# Side-chain substitutions in a minibinder against a cyanobacterial nucleotidyltransferase

The target was a nucleotidyltransferase from Cyanobacteriota. Its site was a largely helical surface, with nonpolar side chains bordered by charged residues and a loop.

Target sequence: MTQRELSEFLNDILKALGAIERLSAGLSLAEFAEAEDEQLLILKNIEIIGEAVKSIPQEVRERYAQIPWKQIVGMRDRLVHQYWNVDVELVWDTMQTDLPLLKAVITQIREDYGT

Starting sequence of the 94-residue minibinder: SEKEEAIKAFNELIDKVFSKEKPSGWLRLLKSTPKKDFKEAVEKGEAKKVLEEIVNFLDEYFGKTPDDEFNLSPEELKKLLKESKAEIEKIINQ

In silico complex, binder last:
């Protein structure tokens, strides 16, 4: 995989994270639970993240093992199933705790490989 | 009831597969969604179809690549999935 191709996948992840941040901006959990359109768009962006993660080389993922890469990919695979039901409170918790960590690590990877 | 029994057996399967303590939010989501999908499938009369889909997902996700976040070997997972699917199918077919 070229450095340019890696940068494109990292940018796809950051773009999707930015979309999630904008969609959830100013919402409480109670408001998010009622915001069905935002829920669907946020889940779509989580799916996009998982798809892009599949393209990150294994040696890069091993270097940044604090991110549970396989779980992110597994979550994407669940989201494409037609009968998927998502616990909105758990999505919210993931948005508050795990997505900021992912953003920080992806940013670091981009800096480490893009300079 | 047979529905409650099937849901209980399925939830026990999922708890055995996802047995890591202090899981990430990603893992909590991955664990919780099959439970919700199967409960809904039982209520809609789609339990056998959805059981097959989830078992296939778990086999594909875990069965080829060990994950430090999971306590089961691929061989242990395949055995657990086969035995649990058969048990749940018997309950569904009562």
């Amino acid at each position: 995989m070229t450095q340019r191709e890696l940068s494109e996948f990292l940018n796809d992840i950051l773009k999707a994270l930015g979309a999630i941040e904008r969609l959830s901006a100013g919402l409480s959990l109670a408001e998010f639970a009622e915001a069905e359109d935002e829920q669907l768009l946020i889940l779509k962006n989580i799916e996009i993240i998982g798809e892009a993660v599949k393209s990150i080389p294994q040696e890069v993922r091993e270097r940044y093992a604090q991110i549970p890469w396989k779980q992110i990919v597994g979550m994407r695979d669940r989201l494409v199933h037609q009968y998927w039901n998502v616990d909105v409170e758990l999505v919210w918790d993931t948005m508050q705790t795990d997505l900021p960590l992912l953003k920080a690590v992806i940013t670091q990877i981009r800096e480490d490989y893009g300079t | 009831s047979e529905k409650e029994e099937a849901i209980k057996a399925f939830n026990e399967l999922i708890d055995k597969v996802f047995s890591k303590e202090k899981p990430s939010g990603w893992l909590r989501l991955l664990k919780s969604t099959p439970k919700k999908d199967f409960k809904e499938a039982v209520e809609k009369g789609e339990a056998k179809k959805v059981l097959e889909e989830i078992v296939n997902f778990l086999d594909e996700y875990f069965g080829k690549t060990p994950d430090d976040e999971f306590n089961l070997s691929p061989e242990e997972l395949k055995k657990l999935l086969k035995e649990s699917k058969a048990e749940i199918e018997k309950i569904i077919n009562q």

At the start, binder helix 2 placed Trp26, Leu29 and Leu30 around target Met75, while Phe57 of binder helix 3 lay against target Gly74, Asp77 and Arg78. Each design was made from, and compared with, the best one so far, called the parent sequence. All structures and outcomes described here were predicted by modelling, and none was checked by experiment.

1. With p.Ser24Phe, predicted binding was far weaker. Ser24, in the binder loop before helix 2, had formed a hydrogen bond with target Gln71. Phenylalanine is much larger and lacks the hydroxyl, so crowding or loss of that bond may have been responsible, but the variant could not be placed reliably on the target. Serine was retained.

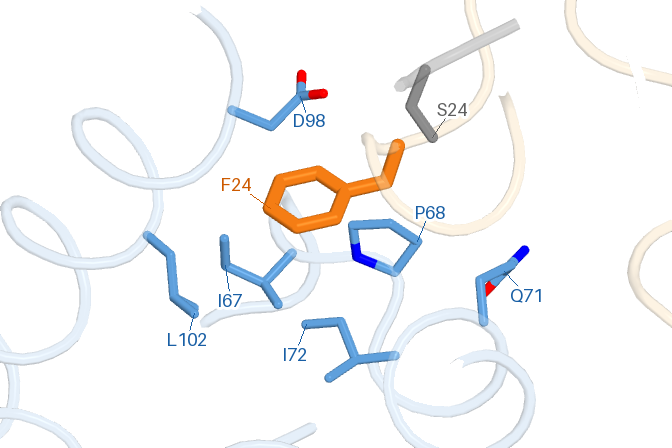
Close-up of p.Ser24Phe near target Pro68, Gln71 and Asp98, with the old side chain gray, the new one orange and target residues blue. Throughout, dashed lines are the polar contacts of just the one model drawn; the text follows the consensus of the predictions, so the two can differ.

2. The substitution p.Arg28Lys left predicted binding about the same. In binder helix 2, arginine had touched target Leu90 and formed a salt bridge with target Asp93. Lysine kept only the Leu90 contact, which suggested that the ion pair contributed little. The parent sequence was unchanged.

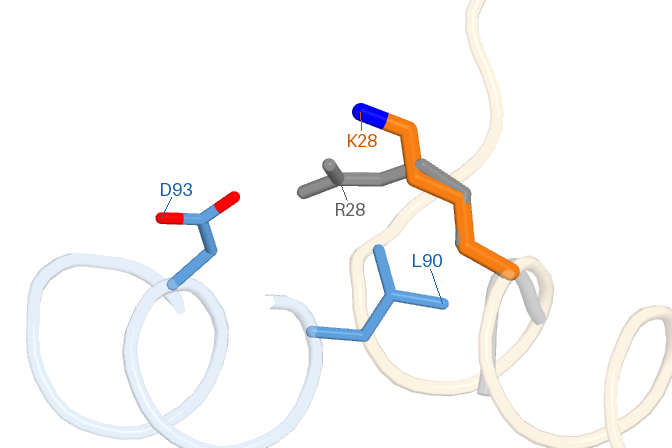
The substitution p.Arg28Lys beside target Leu90 and Asp93.

3. Together, p.Pro34Leu and p.Tyr61Asn were predicted to stabilize the complex greatly. In binder helix 2, Leu34 rested against target Arg78, which proline had only grazed. In helix 3, tyrosine had brushed target Lys70, whereas asparagine also lightly reached target Val73, Gly74 and Asp77. Leucine can cover the aliphatic part of an arginine and usually suits a helix better than proline, but the gain could not be assigned to either substitution. Both entered the parent sequence.

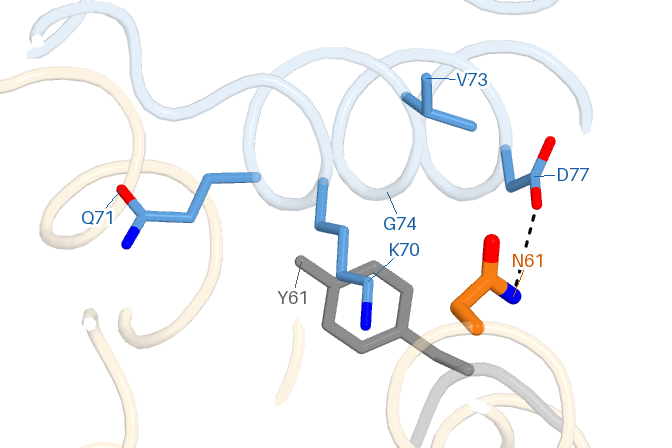
The substitution p.Tyr61Asn with target Lys70, Val73, Gly74 and Asp77.

4. The design carrying p.Asn61Ser and p.Asp67Tyr was strongly disfavored by the calculation. Serine lacked the light contacts of binder Asn61 with target Val73 and Gly74. In the following binder loop, Asp67 had lain against target Lys70, which tyrosine scarcely met. Removing a negative charge beside that lysine was a plausible cost, though it was not tested separately. Neither substitution was kept.

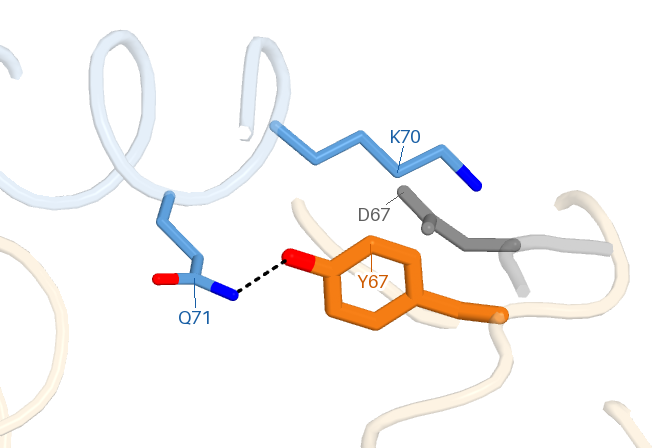
The substitution p.Asp67Tyr near target Lys70 and Gln71.

5. Combining p.Leu29Val and p.Thr33Ile in helix 2 made little difference to predicted binding. Valine preserved the contacts with target Met75, Leu90 and Val91 but lost Val86. Binder residue 33 exchanged target Met75 for Leu79, Gln82 and Val86. The larger side chain may have compensated for the smaller one a turn away, and the parent sequence stood.

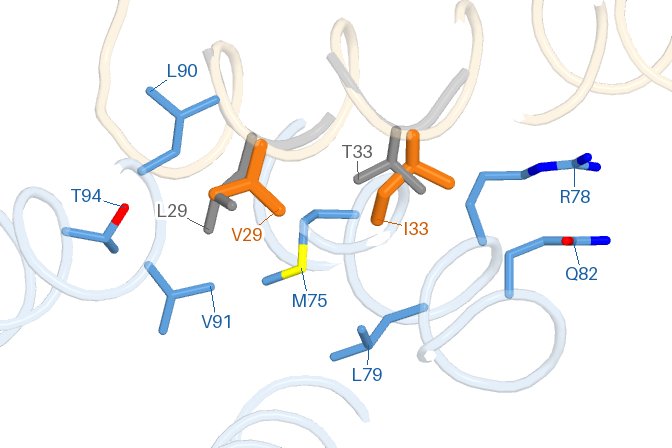
The substitutions p.Leu29Val and p.Thr33Ile among target Met75, Leu79, Gln82, Leu90 and Val91.

6. The p.Phe57Glu design was predicted to bind better. Phenylalanine had lain over target Gly74, Asp77 and Arg78. Glutamate formed a salt bridge with Arg78 and a hydrogen bond with target His81, which apparently outweighed its closeness to the like-charged Asp77. Elsewhere, binder Asp37 gained a hydrogen bond to target Gln82, and binder Asn61 one to the backbone of target Lys70. This design became the parent sequence.

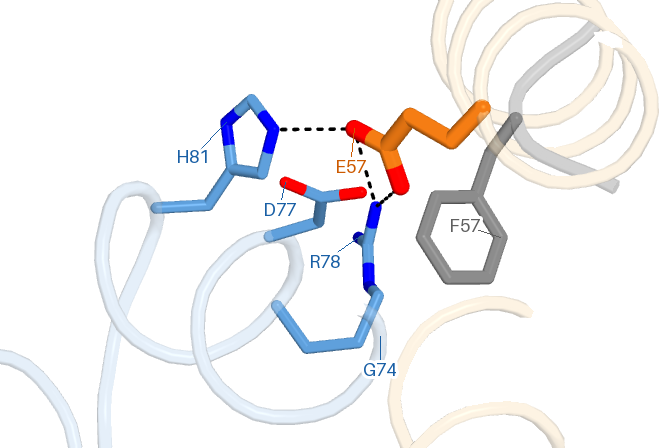
The substitution p.Phe57Glu with target Gly74, Asp77, Arg78 and His81.

7. Predicted binding with p.Leu34Phe and p.Asp67Lys was weaker. Phenylalanine leaned on target Arg78 as leucine had, but the new lysine had no lasting contact with the target, where aspartate had met Lys70. Reversing the charge beside a target lysine offered a likely explanation, although a cost from the bulkier ring could not be excluded. Both substitutions were dropped.

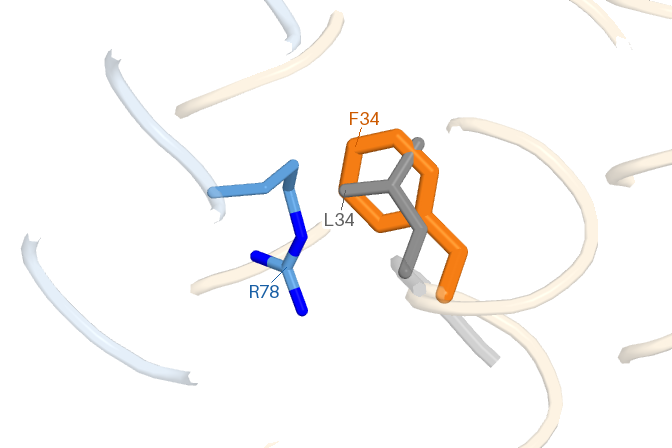
The substitution p.Leu34Phe beside target Arg78.

8. The pair p.Ser24Arg and p.Leu29Tyr was predicted to destabilize the complex severely. Binder Ser24 had hydrogen-bonded to target Gln71, and binder Leu29 had fitted among target Met75, Val86, Leu90 and Val91. Both replacements were larger and may not have been accommodated, but no dependable bound arrangement emerged to show this. The parent sequence was retained.

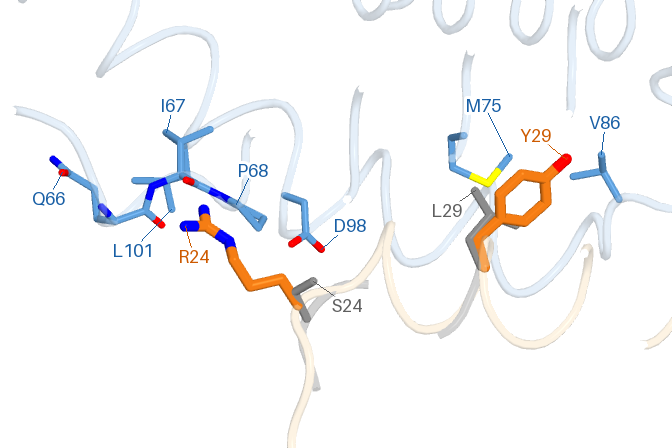
The substitutions p.Ser24Arg and p.Leu29Tyr, laid onto the parent's pose, with target Pro68, Met75, Val86 and Asp98.

9. With p.Leu27Ser and p.Glu40Tyr in helix 2, predicted binding was stronger. Binder Leu27 had touched target Gln71 and made a backbone hydrogen bond to it, whereas serine only skimmed it. Tyrosine replaced the glutamate's hydrogen bonds to target Trp84 and Asn85 with faint contacts at Gln82 and Asn85. These local losses did not explain the result. The benefit may have been indirect, since binder Thr33 regained target Met75, and binder Lys36 gained a backbone hydrogen bond to target Asn85 and contact with Val86. Both substitutions were carried forward.

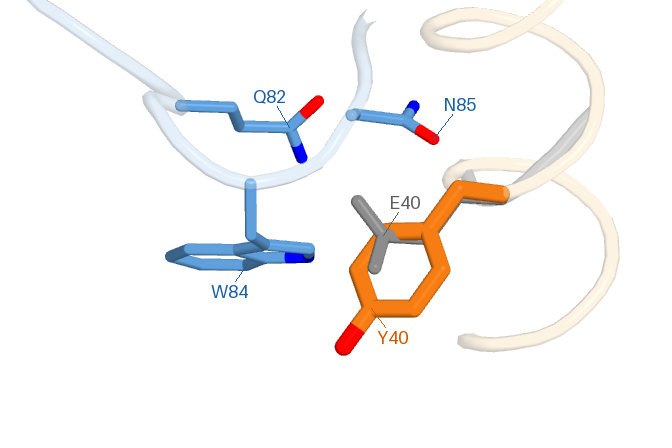
The substitution p.Glu40Tyr near target Gln82, Trp84 and Asn85.

10. The loop substitutions p.Thr65Val and p.Phe70Glu were roughly neutral in the calculation. Valine kept the backbone hydrogen bond to target Lys70 but lost the one made by the threonine hydroxyl. Glutamate hydrogen-bonded to target Gln71, which phenylalanine had hardly reached. The loss and gain may have cancelled, or both may have been minor. Neither substitution was adopted.

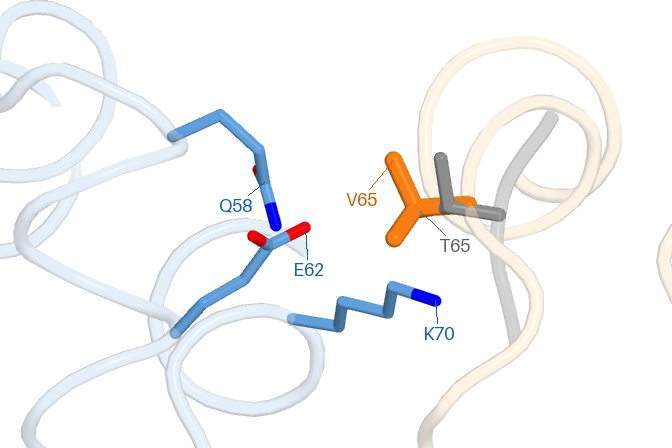
The substitution p.Thr65Val with target Gln58, Glu62 and Lys70.

11. A design with p.Lys36Asn and p.Tyr40Lys was predicted to bind about as well as its parent. Binder Lys36 had stretched along target Asn85, Val86 and Asp87. The shorter asparagine met only Asn85, hydrogen-bonding to its backbone, and the new binder Lys40 lay more firmly against Asn85 than tyrosine had. This target loop seemed to accept more than one polar arrangement. The parent sequence stayed as it was.

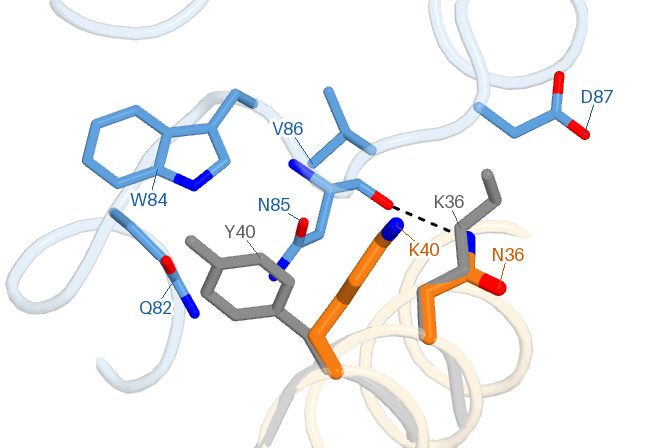
The substitutions p.Lys36Asn and p.Tyr40Lys along target Trp84, Asn85, Val86 and Asp87.

12. Introducing p.Trp26Leu and p.Asn61Pro made predicted binding far weaker. At binder position 26, leucine kept target Pro68, Ile72, Thr94 and Asp98 but did not reach Ile46, Met75 or Leu99 as tryptophan had. Proline lost the asparagine's hydrogen bond to the target Lys70 backbone and made no steady contact, and the binder shifted on the site. An underfilled pocket and a distorted helix 3 were both plausible causes. Neither substitution was kept.

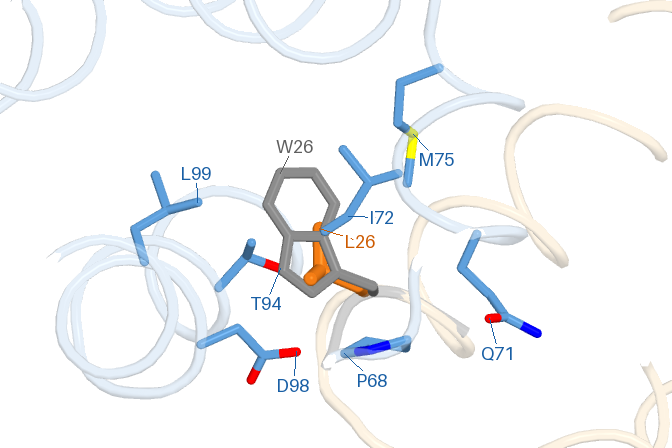
The substitution p.Trp26Leu among target Pro68, Ile72, Met75, Thr94, Asp98 and Leu99.

13. On its own, p.Lys36Glu was disfavored by the calculation. Glutamate still touched target Asn85 but lost the backbone hydrogen bond to it and the contacts with target Val86 and Asp87. Because neutral asparagine had been tolerated here in design 11, albeit with a second substitution, repulsion from Asp87 was a reasonable inference. Lysine remained.

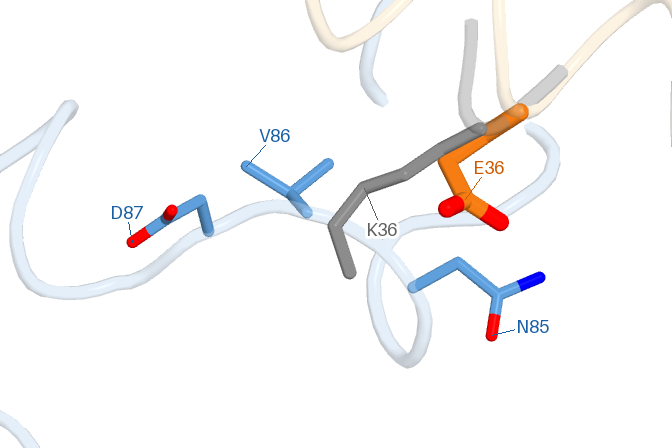
The substitution p.Lys36Glu beside target Asn85, Val86 and Asp87.

14. The p.Leu29Ile design was predicted to bind far worse. Isoleucine kept the leucine's contacts with target Met75, Leu90 and Val91 and added Thr94, so its own contacts did not account for the decline. However, binder Leu30 lost target Met75, and binder Lys36 lost its backbone hydrogen bond to target Asn85 and its contact with Val86. The altered shape may have disturbed the seating of helix 2. Branching near the backbone was not a sufficient explanation, since valine had been tolerated alongside p.Thr33Ile. Leucine was retained.

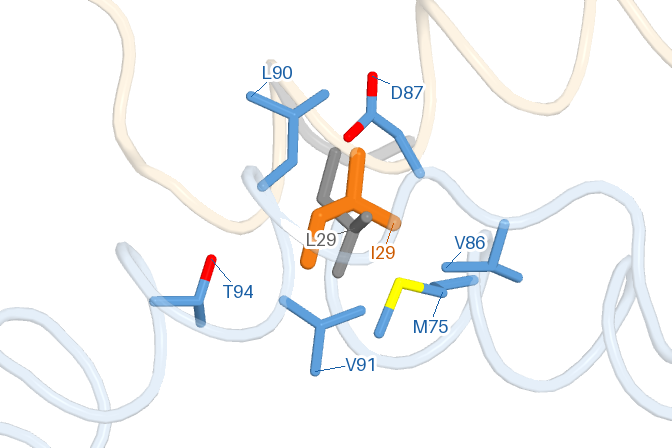
The substitution p.Leu29Ile among target Met75, Val86, Leu90, Val91 and Thr94.

15. Jointly, p.Glu57Lys and p.Phe70Leu were favored by the calculation. Binder Lys57 lay against target Asp77, now with a complementary charge, although it also approached the positive target Arg76. The salt bridge from position 57 to target Arg78 and the hydrogen bond to His81 were lost, but binder Glu53 paired with Arg78 instead. Leucine made no persistent contact where phenylalanine had brushed target Gln71. Better charge matching along helix 3 was a plausible reason, though neither substitution was tested alone. Both entered the parent sequence.

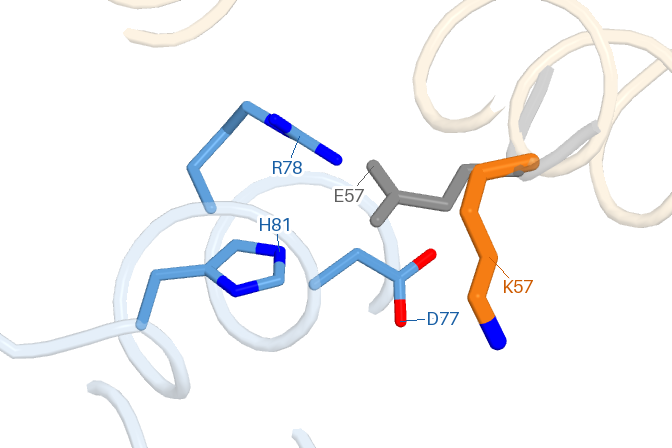
The substitution p.Glu57Lys with target Asp77, Arg78 and His81.

16. With p.Trp26Leu and p.Leu29Tyr, the complex was predicted to be much less stable. Binder Trp26 and Leu29 had covered the nonpolar surface around target Ile72, Met75, Leu90 and Val91, and the variant found no well-defined position there. Shrinking one side chain while enlarging the other probably spoiled the fit, but their separate effects were unresolved. The design was set aside.

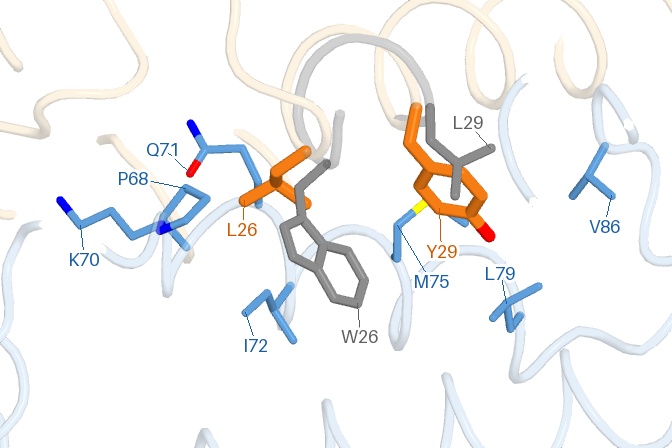
The substitutions p.Trp26Leu and p.Leu29Tyr, laid onto the parent's pose, with target Pro68, Ile72, Met75 and Val86.

17. For p.Lys57Phe with p.Asp67His, predicted binding was much weaker. The restored phenylalanine covered target Gly74, Asp77 and Arg78, and binder Glu53 lost its salt bridge to Arg78. Histidine preserved the aspartate's contact with target Lys70 and hydrogen bond to Gln71, but not its negative charge. Each substitution removed a charge next to an opposite one on the target, so either could have contributed. Neither was kept.

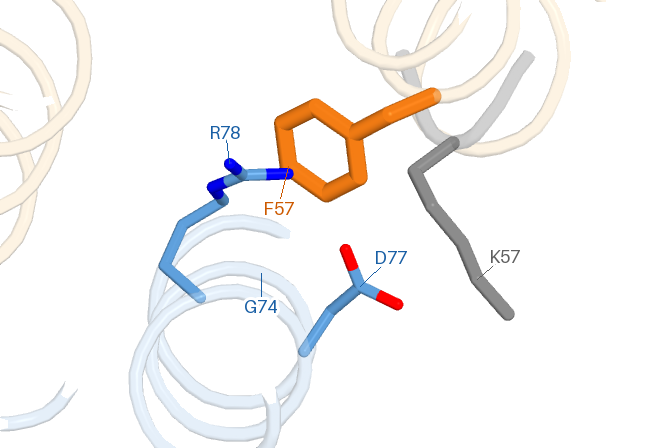
The substitution p.Lys57Phe with target Gly74, Asp77 and Arg78.

Design 15 was the best overall and was predicted to bind far better than the start, with a confidently modelled interface. It differed from the starting sequence by p.Leu27Ser, p.Pro34Leu, p.Glu40Tyr, p.Phe57Lys, p.Tyr61Asn and p.Phe70Leu.

Final sequence: SEKEEAIKAFNELIDKVFSKEKPSGWSRLLKSTLKKDFKYAVEKGEAKKVLEEIVNKLDENFGKTPDDELNLSPEELKKLLKESKAEIEKIINQ

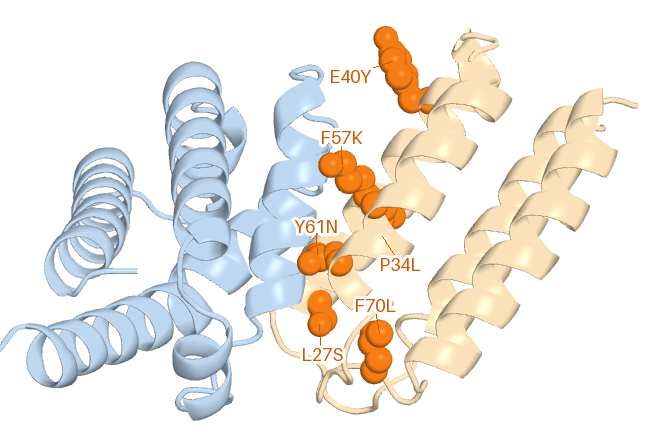
The final complex, with the target pale blue, the binder pale orange and side chains that differ from the start as orange spheres.

For this target, the predictions favored a closely fitted nonpolar core on binder helix 2. Binder Trp26 reached among target Ile46, Ile72, Met75 and Leu99, next to backbone hydrogen bonds from binder Gly25 to target Thr94 and Asp98. Binder Leu29 and Leu30 covered target Met75, and binder Leu34 rested on target Arg78.

Around that core, the predictions favored polar side chains matched to their neighbors. Binder Asp37 and Glu53 paired with target Arg78, binder Lys57 faced target Asp77, and binder Asn61 and Asp67 flanked target Lys70. Binder position 24 was best left as a small serine, while position 36 accepted lysine or, together with Lys40, asparagine against the target's Asn85 loop.

The clearest binder choices to avoid, each disfavored by the calculation on its own, were phenylalanine at 24, isoleucine at 29, glutamate at 36 and, relative to glutamate, phenylalanine at 57. With less certainty, because they appeared only in pairs, the predictions also argued against arginine at 24, leucine at 26, tyrosine at 29, phenylalanine at 34, serine or proline at 61, and removal of the acidic side chain at 67.